The target is a VOC family protein from Betaproteobacteria bacterium.

Target sequence: MTTSSSGLKASLRHIAISVPDIEAAAKFYETTFGMKRVNFAATPFGDGLSLSDGVVNLTLLHFHTDDAAGDERGKDFNGIHHIGFIVDDLEGMSAQIERNGGRFHRELKGGGGVDFERKFRDPNGVVFDISHKGWVGAKP

Starting binder sequence: MKVRVIKDEDYVTVLLIDEETGRIIAVFVYPKELLDKDDIKNMLFNQISDLNLGGFDIDYDDLEEQLDDVL

The two are predicted to dock like this:
């Protein structure tokens, strides 16, 4: 018998994958599954390109440094990097994650002092995000 | 670090520029016709999160003012 916070809602809406060639990967998902490009970034630490199908934001990442890619994998890893959930209560869900054996990884602040997103690790060390605002292209 | 927003016919581009050298450090590109200011801010934050860019000191108020000028 488990007790849960019945008022907290979360939906899986973001998947980030590391790939060796962002353009080639984007073309694969566009031509195979009809996904659409949402945005692009090029930085010294890595490049990113987001796709969406109206339900899920699928982000393609290519890291240039091991530090940016993360401790366990490094920049040469290809595969699922992390996942993300839209949540209706950032503070309540943060507390529930920690009660259930997750641990805080880092917090990123939004413009104007608004916190949009927090990063955690599940009990197995898997990185995931929670976001109050979600990801463009994904269902609310 | 300095923020510059550029728009053209199809895109809004946000540049991060090293103030001492004037070099463009990072480029973020958004399709203009599909997005508004809040979408662009949210996408920039998502990209910062995905690419582990928390060390960048971005003036988000200045970014918002520049976005208001181009959108």
């Amino acid at each position: 018998m488990t007790t849960s916070s019945s008022g907290l809602k979360a939906s899986l809406r973001h998947i980030a994958i590391s790939v060796p060639d962002i353009e080639a990967a984007a073309k694969f998902y566009e031509t195979t599954f009809g996904m659409k490009r949402v945005n692009f970034a090029a930085t010294p630490f890595g490049d990113g390109l987001s796709l969406s199908d109206g339900v899920v934001n699928l982000t393609l990442l290519h890291f240039h440094t091991d530090d940016a890619a993360g401790d366990e994998r490094g920049k040469d890893f290809n595969g699922i990097h992390h996942i993300g959930f839209i949540v209706d209560d950032l503070e309540g869900m943060s507390a529930q994650i920690e009660r259930n054996g997750g641990r805080f990884h880092r917090e990123l602040k939004g413009g104007g002092g608004v916190d949009f997103e927090r990063k955690f690790r599940d009990p197995n060390g898997v990185v995931f995000d929670i976001s109050h605002k979600g990801w463009v292209g994904a269902k609310p | 670090m300095k923020v510059r927003v550029i728009k053209d016919e199809d895109y809004v581009t946000v540049l991060l520029i090293d103030e001492e050298t004037g070099r463009i450090i990072a480029v973020f590109v958004y399709p203009k016709e599909l997005l508004d200011k809040d979408d662009i801010k949210n996408m920039l934050f998502n990209q910062i999160s995905d690419l582990n860019l928390g060390g960048f000191d971005i003036d988000y108020d200045d970014l918002e003012e520049q976005l208001d000028d181009v959108l």

All structures and effects on binding described here are a prediction model's estimates, and none was measured.

## Trial 1: N46→H

N46, in the binder's first helix, hydrogen-bonded to target E117 and lay against W135. With N46→H, predicted affinity was essentially unchanged, and the starting design remained the reference. Histidine kept the E117 bond and added bonds to W135 and the G134 backbone. Binder Q47 meanwhile lost its hydrogen bonds to the target, so gains and losses may have cancelled.

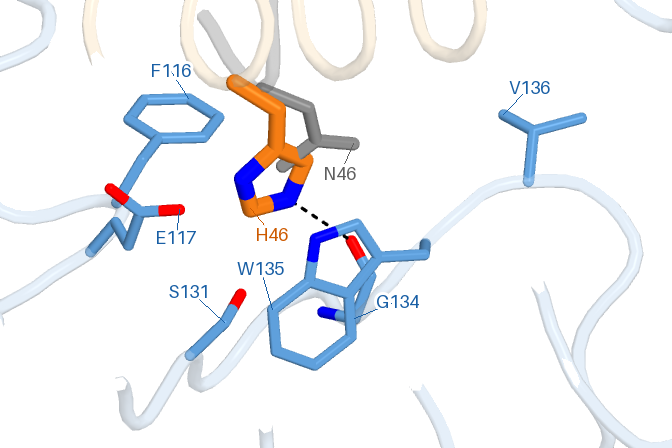
N46→H near target E117, G134 and W135, with the old side chain gray, the new one orange and target residues blue. These views use one predicted model apiece and draw its polar contacts as dashes; the text counts only contacts that most of the models share.

## Trial 2: F45→Q

The substitution F45→Q replaced a ring in the binder's first helix that rested on target F116 and E117. The result was about level with the reference by the score and was not kept. Glutamine still reached F116, which suggested that an aromatic side chain was dispensable here.

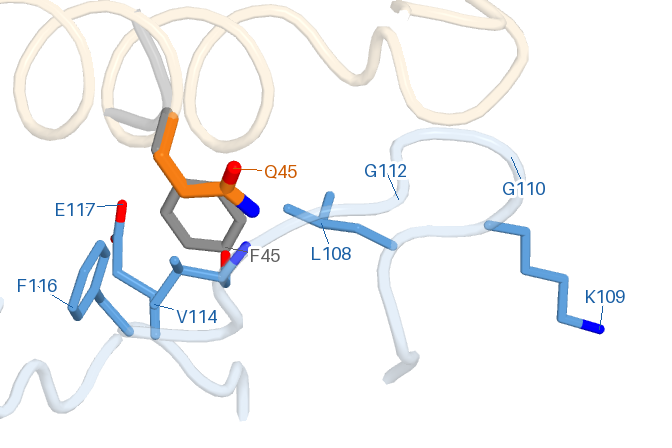
F45→Q beside target V114, F116 and E117.

## Trial 3: A26→I + Q47→L

A26, in the binder's third strand, touched target T43. Q47, in the first helix, hydrogen-bonded to target N39 and the F40 backbone and leaned on A41. Predicted affinity decreased sharply with A26→I + Q47→L, and the pair was dropped.

Isoleucine still met T43 and leucine still met A41, but leucine's side chain cannot form hydrogen bonds. Binder V29 and Y30 also lost packing against the target strand. Either the missing amide or the extra bulk at 26 could have been responsible.

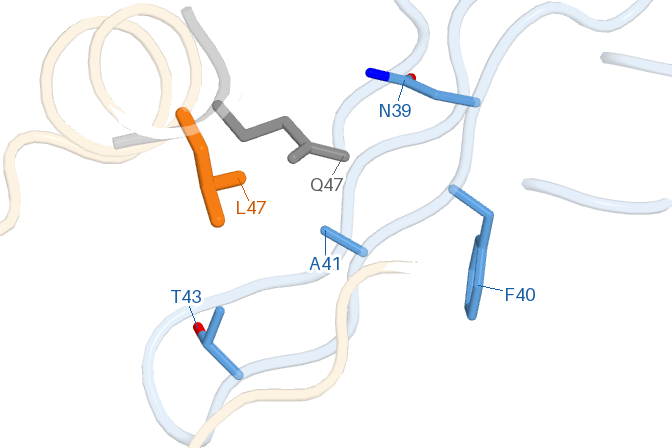
Q47→L facing target N39, F40 and A41.

## Trial 4: V29→I

V29, also in the third strand, paired its backbone with target F40 and packed against that residue. V29→I was computed to be neutral, so valine stayed. Isoleucine made the same contacts. Both residues are β-branched and suit a strand, and the added carbon apparently found nothing useful to do.

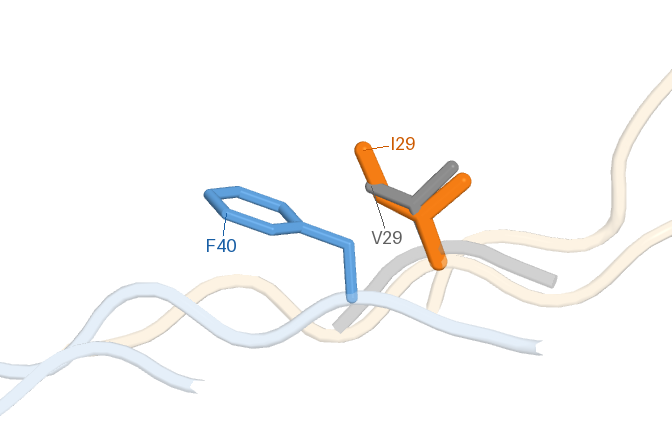
V29→I next to target F40.

## Trial 5: Q47→N

Q47→N shortened the binder side chain that bonded to target N39 and the F40 backbone and touched A41. This was computed to be unfavorable and was discarded. Asparagine retained only the A41 contact, probably because its amide fell short of the strand. Together with the leucine variant, this pointed to a need for both length and polarity, although trial 1 had lost the same bonds at no net cost.

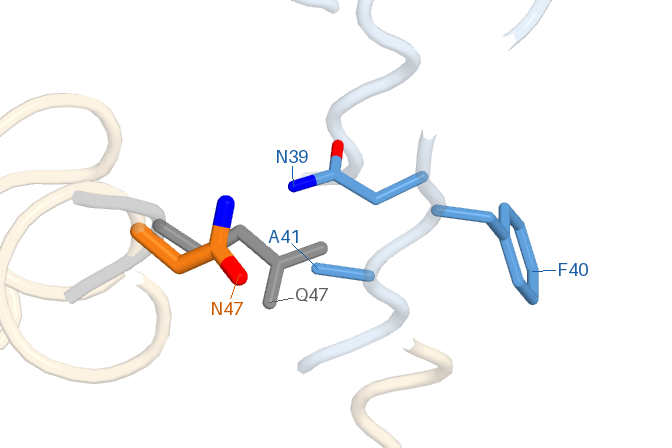
Q47→N alongside target N39, F40 and A41.

## Trial 6: V27→S + L51→H

Binder V27 formed a backbone hydrogen bond with target A42, while L51, in the first helix, sat against target G46, D47 and L61. V27→S + L51→H proved far inferior by the score, and the reference stood.

Serine preserved the backbone pairing. Histidine touched T43 and D47 and bonded to the G46 backbone, but no longer reached L61. Losing that hydrophobic contact may have hurt, as may serine's weaker preference for strands, but the two effects could not be separated.

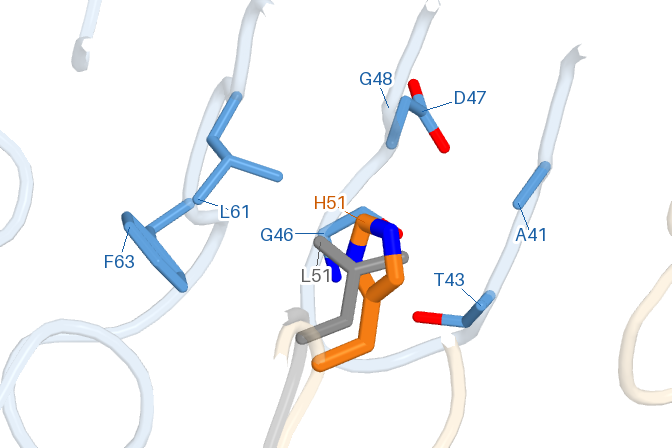
L51→H among target T43, G46, D47 and L61.

## Trial 7: A26→K + N42→H

A26→K + N42→H altered the binder's strand contact with target T43 and a first-helix residue that hydrogen-bonded to the target G134 backbone. The pair was computed to be strongly unfavorable and was not retained.

Histidine kept the G134 bond and added packing on W135 and V136, but lysine only grazed A42 and T43. The binder shifted, and its V27 and V29 lost their backbone pairing with the target. A long side chain at 26 may have disturbed that pairing, though it was not tested alone.

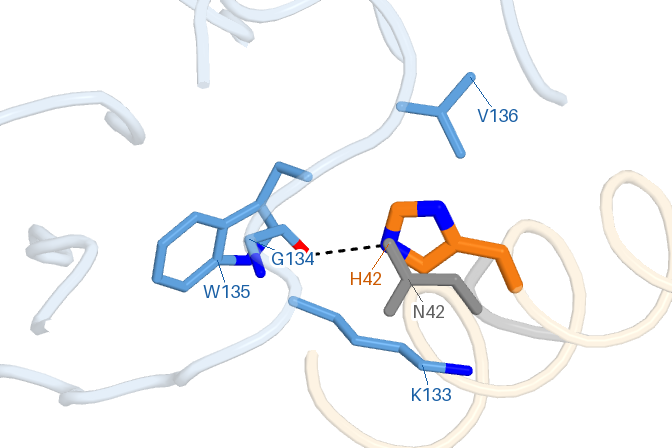
N42→H near target G134, W135 and V136.

## Trial 8: F45→W

F45→W enlarged the binder ring lying on target F116 and E117. Predicted affinity hardly moved, and the reference was unchanged. Tryptophan contacted L108, G111 and V114 instead, apparently exchanging one patch of this target loop for another of similar value.

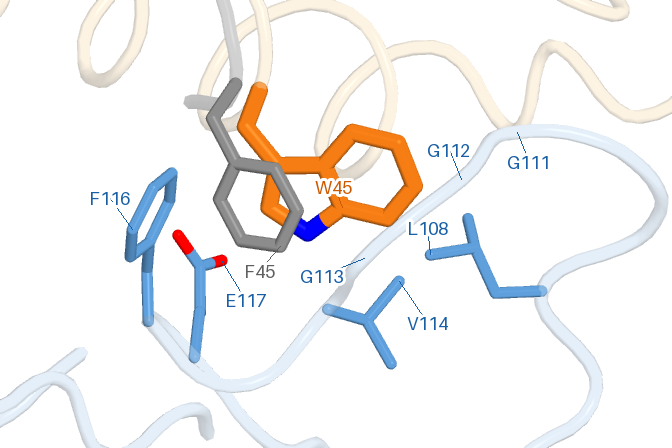
F45→W by target L108, G111, V114 and F116.

## Trial 9: D50→N

D50, in the binder's first helix, hydrogen-bonded to target H14 and H82 and packed on L61 and H82, close to the like charges of E117 and D129. D50→N caused a large decrease in predicted affinity and was rejected.

Asparagine kept the L61 contact and the H82 bond but lost H14. Removing a negative charge near two acids might have looked helpful, yet this site also held histidines and target K119. Since the shape barely changed, the carboxylate itself probably mattered.

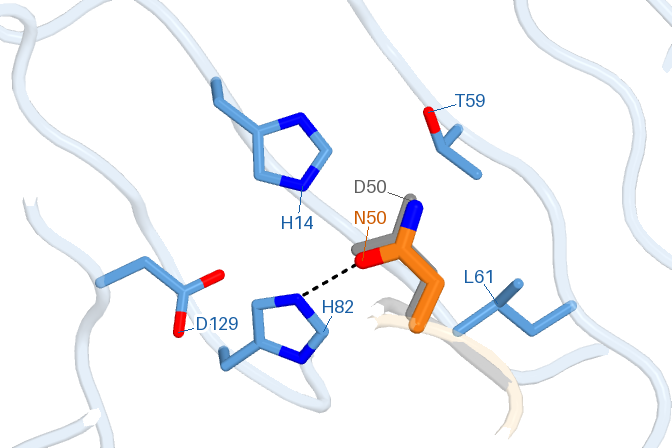
D50→N amid target H14, L61, H82 and D129.

## Trial 10: F45→Y

F45→Y added a hydroxyl to the binder ring that met target F116 and E117. The score put it on a par with the reference, so phenylalanine remained. Tyrosine held both contacts and extended to L108 and V114. With glutamine and tryptophan also neutral, this position seemed tolerant, perhaps because the glycine-rich target loop could accommodate different shapes.

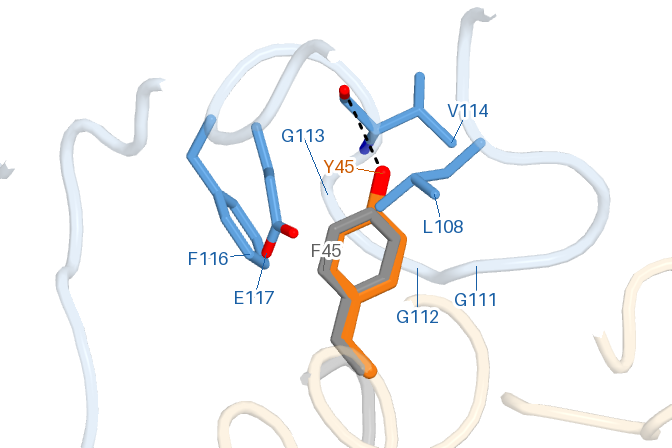
F45→Y against target L108, V114, F116 and E117.

## Trial 11: D50→Y + L51→F

Binder D50 bonded to target H14 and H82, and its neighbor L51 packed on target G46, D47 and L61. With D50→Y + L51→F, predicted affinity decreased greatly, and neither was carried forward.

Tyrosine lay against L61, L108 and K119 without bonding to either histidine. Phenylalanine touched T43, G46 and D47 but left L61. Given trial 9, losing the carboxylate may have been enough, so the effect of phenylalanine remained uncertain.

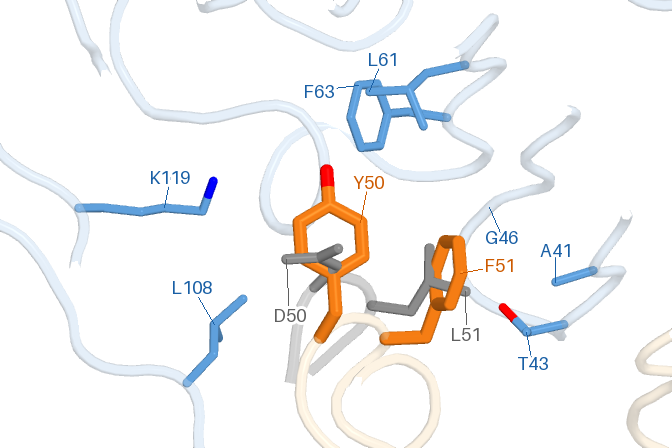
D50→Y + L51→F near target T43, G46, L61 and K119, with the old binder laid onto the new pose.

## Trial 12: L53→F

L53, in the binder loop after the first helix, rested on target T43 and F45. L53→F made no appreciable difference to predicted affinity and was not adopted. The ring kept both contacts and added P44, while some packing along the first helix was lost or rearranged. This patch seemed to accept either nonpolar side chain.

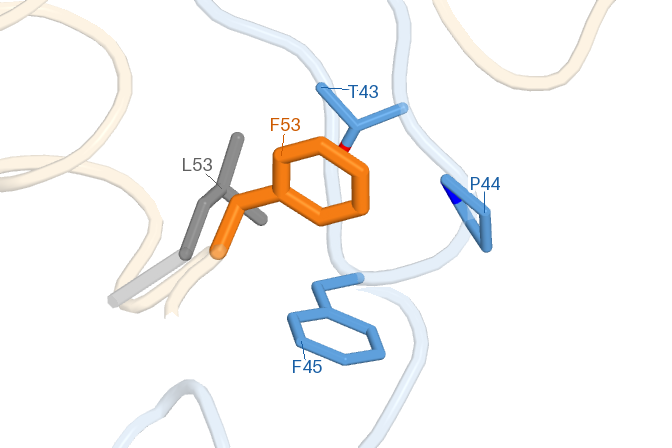
L53→F beside target T43, P44 and F45.

## Trial 13: L53→Y

L53→Y placed a phenol at the same binder position, where leucine touched target T43 and F45. The variant was inferior by the score and was set aside.

The binder moved, and tyrosine occupied a different site, hydrogen-bonding to target H82, K119 and D129. Binder N46 lost its bond to E117. Because phenylalanine had been tolerated, the hydroxyl was the likely cause, favoring a pose whose many new contacts did not make up for the old ones.

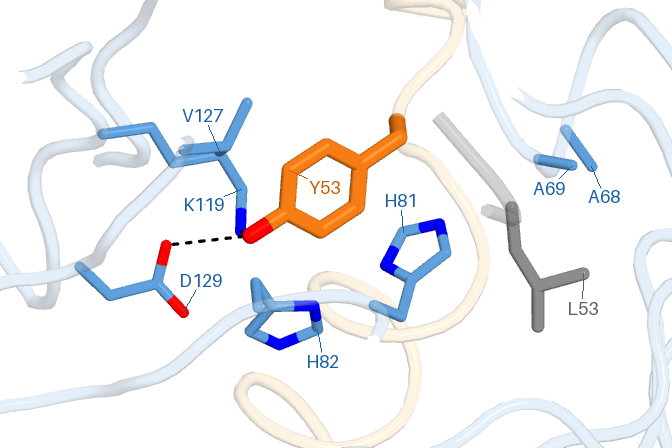
L53→Y near target H82, K119 and D129, with the old binder laid onto the new pose.

## Trial 14: S49→R + N52→E

S49, in the binder's first helix, hydrogen-bonded to target E117 and K119, and the loop residue N52 touched target A68. S49→R + N52→E was computed to be unfavorable, leaving the reference in place.

The pose changed. Arginine lay on L108 and bonded to the E117 backbone rather than forming a salt bridge, while glutamate only brushed K109. Arginine may have been too long for the serine's place, but neither substitution was tried separately.

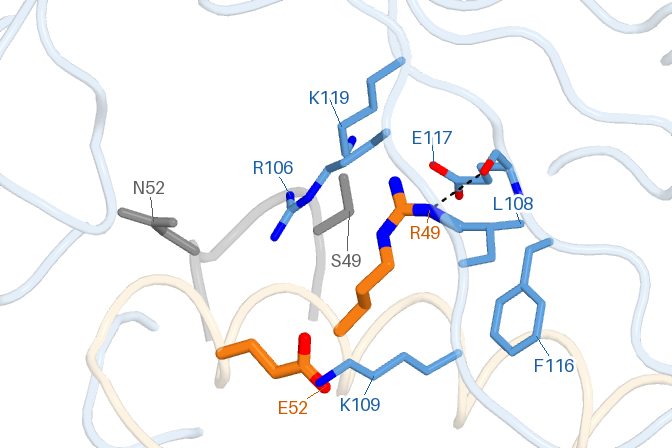
S49→R + N52→E near target L108, K109 and E117, with the old binder laid onto the new pose.

## Trial 15: V27→I + Y60→V

Binder V27 paired with the backbone of target A42, and Y60, in the second helix, covered target G110 and G111. Predicted affinity decreased with V27→I + Y60→V, so both were left behind.

Isoleucine maintained the pairing, while valine reached only G111. A flat ring can lie well against glycine backbone, and valine is less suited to a helix. That made position 60 a plausible source of the loss, without excluding 27.

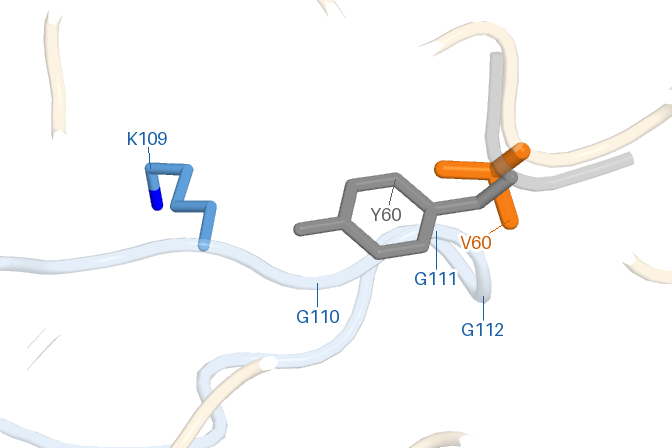
Y60→V opposite target G110 and G111.

## Trial 16: M43→E + N46→H

M43, in the binder's first helix, packed on target N39 and V136. One turn along, N46 bonded to target E117 and touched W135. M43→E + N46→H was superior by the score and became the new reference.

Glutamate hydrogen-bonded to N39 and the V136 backbone while still packing on V136. Histidine bonded to E117, W135 and the G134 backbone, as in trial 1. Since N46→H alone had been neutral, the gain probably came from glutamate, by itself or in concert with histidine. Its carboxylate could engage polar groups that methionine had merely covered.

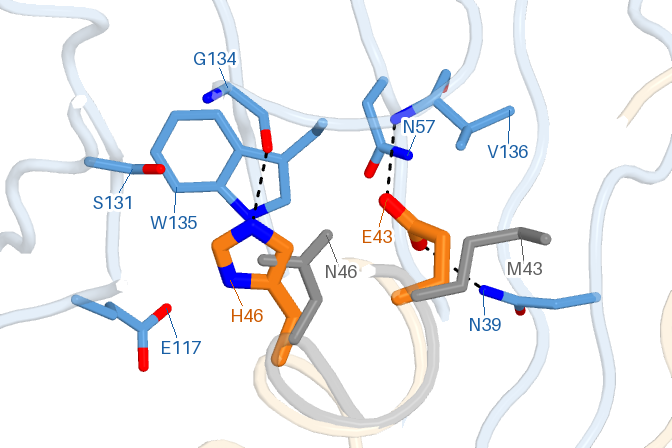
M43→E + N46→H with target N39, E117, G134, W135 and V136.

## Trial 17: L35→H

In the new reference, L35, in the binder loop before the first helix, touched target V136. Predicted affinity increased with L35→H, and this design took over as the reference.

Histidine kept V136, added packing on V38 and N39, and hydrogen-bonded to N39. Binder Q47 regained its N39 bond, though it lost the one to the F40 backbone. A ring able to both pack and hydrogen-bond likely suited this partly polar surface better than leucine.

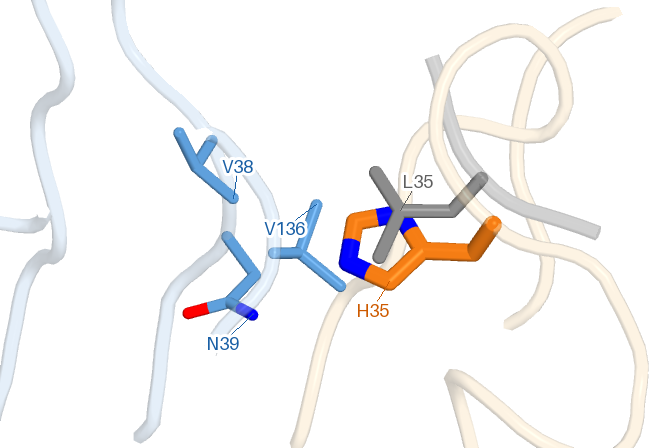
L35→H beside target V38, N39 and V136.

## Trial 18: D39→L + D50→I

Both aspartates lay in the binder's first helix. D39 now formed a salt bridge with target K133 and touched V136, while D50 bridged to target K119, bonded to H82 and packed on L61. D39→L + D50→I was computed to be highly unfavorable and was discarded.

Leucine kept only V136, and isoleucine touched only L108. The binder shifted, and its H35 lost the bond to target N39. Stripping out both salt bridges probably contributed, consistent with the earlier sensitivity of position 50.

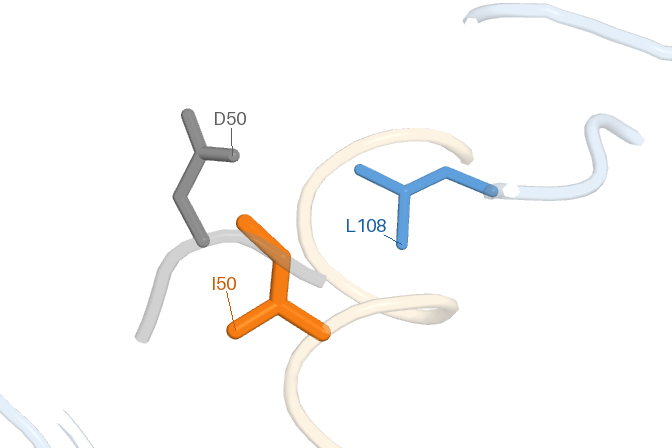
D50→I near target L108, with the old binder laid onto the new pose.

## Trial 19: N42→D + D50→E

Binder N42 packed on target F116 and K133 and bonded to the G134 backbone, while D50 engaged target L61, H82 and K119. N42→D + D50→E came out much inferior by the score, and the reference held.

Aspartate at 42 gained a salt bridge with K133 but lost the G134 bond. Glutamate at 50 bonded to H14 and H82 and remained near E117 and D129, but without the K119 bridge or L61 packing. Charge alone may not suffice at 50 if the length is off, although N42→D could also account for the loss.

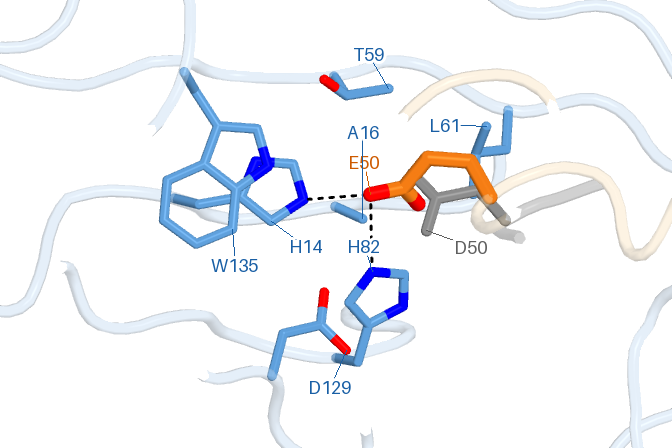
D50→E among target H14, L61, H82 and D129.

## The final design

The best design came from trial 17 and carried L35→H + M43→E + N46→H. Its predicted affinity was higher than that of the start, and its interface was modelled with confidence.

Final binder sequence: MKVRVIKDEDYVTVLLIDEETGRIIAVFVYPKELHDKDDIKNELFHQISDLNLGGFDIDYDDLEEQLDDVL

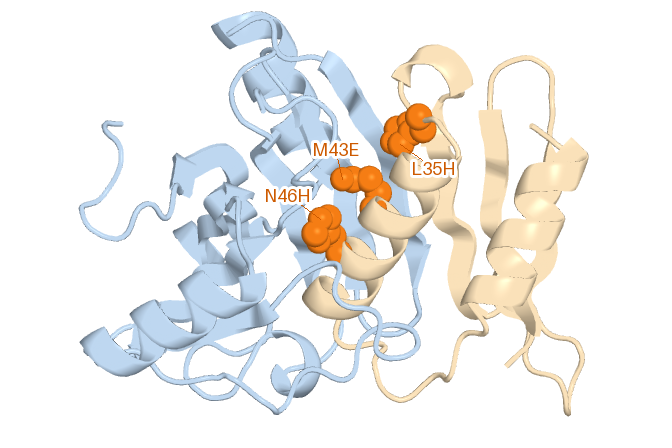
The whole final complex, with the target pale blue, the binder pale orange and side chains that differ from the start as orange spheres.

## What this target wants from a binder

The predictions favored a binder strand paired through V27 and V29 with target A42 and F40, plus a helix presenting polar side chains. Aspartate at binder position 50, beside target H82 and K119, was the clearest preference, since every design that replaced it fell far behind. Glutamine at 47 was preferred to the shorter asparagine for reaching target N39. The gains came around target N39 and the G134 to V136 loop, from side chains that both packed and hydrogen-bonded: histidine at 35, and glutamate at 43 together with histidine at 46.

Elsewhere on the binder, position 45 accepted glutamine or any aromatic tried, 29 accepted valine or isoleucine, and 53 accepted leucine or phenylalanine but not tyrosine. Evidence from paired substitutions, which is less certain, favored keeping small residues at 26 and 49, valine at 27, asparagine at 42, leucine at 51 and tyrosine at 60. Above all, the predictions argued against trading the helix's polar contacts for hydrophobic bulk, and against changes that displaced the binder, even when they brought new contacts.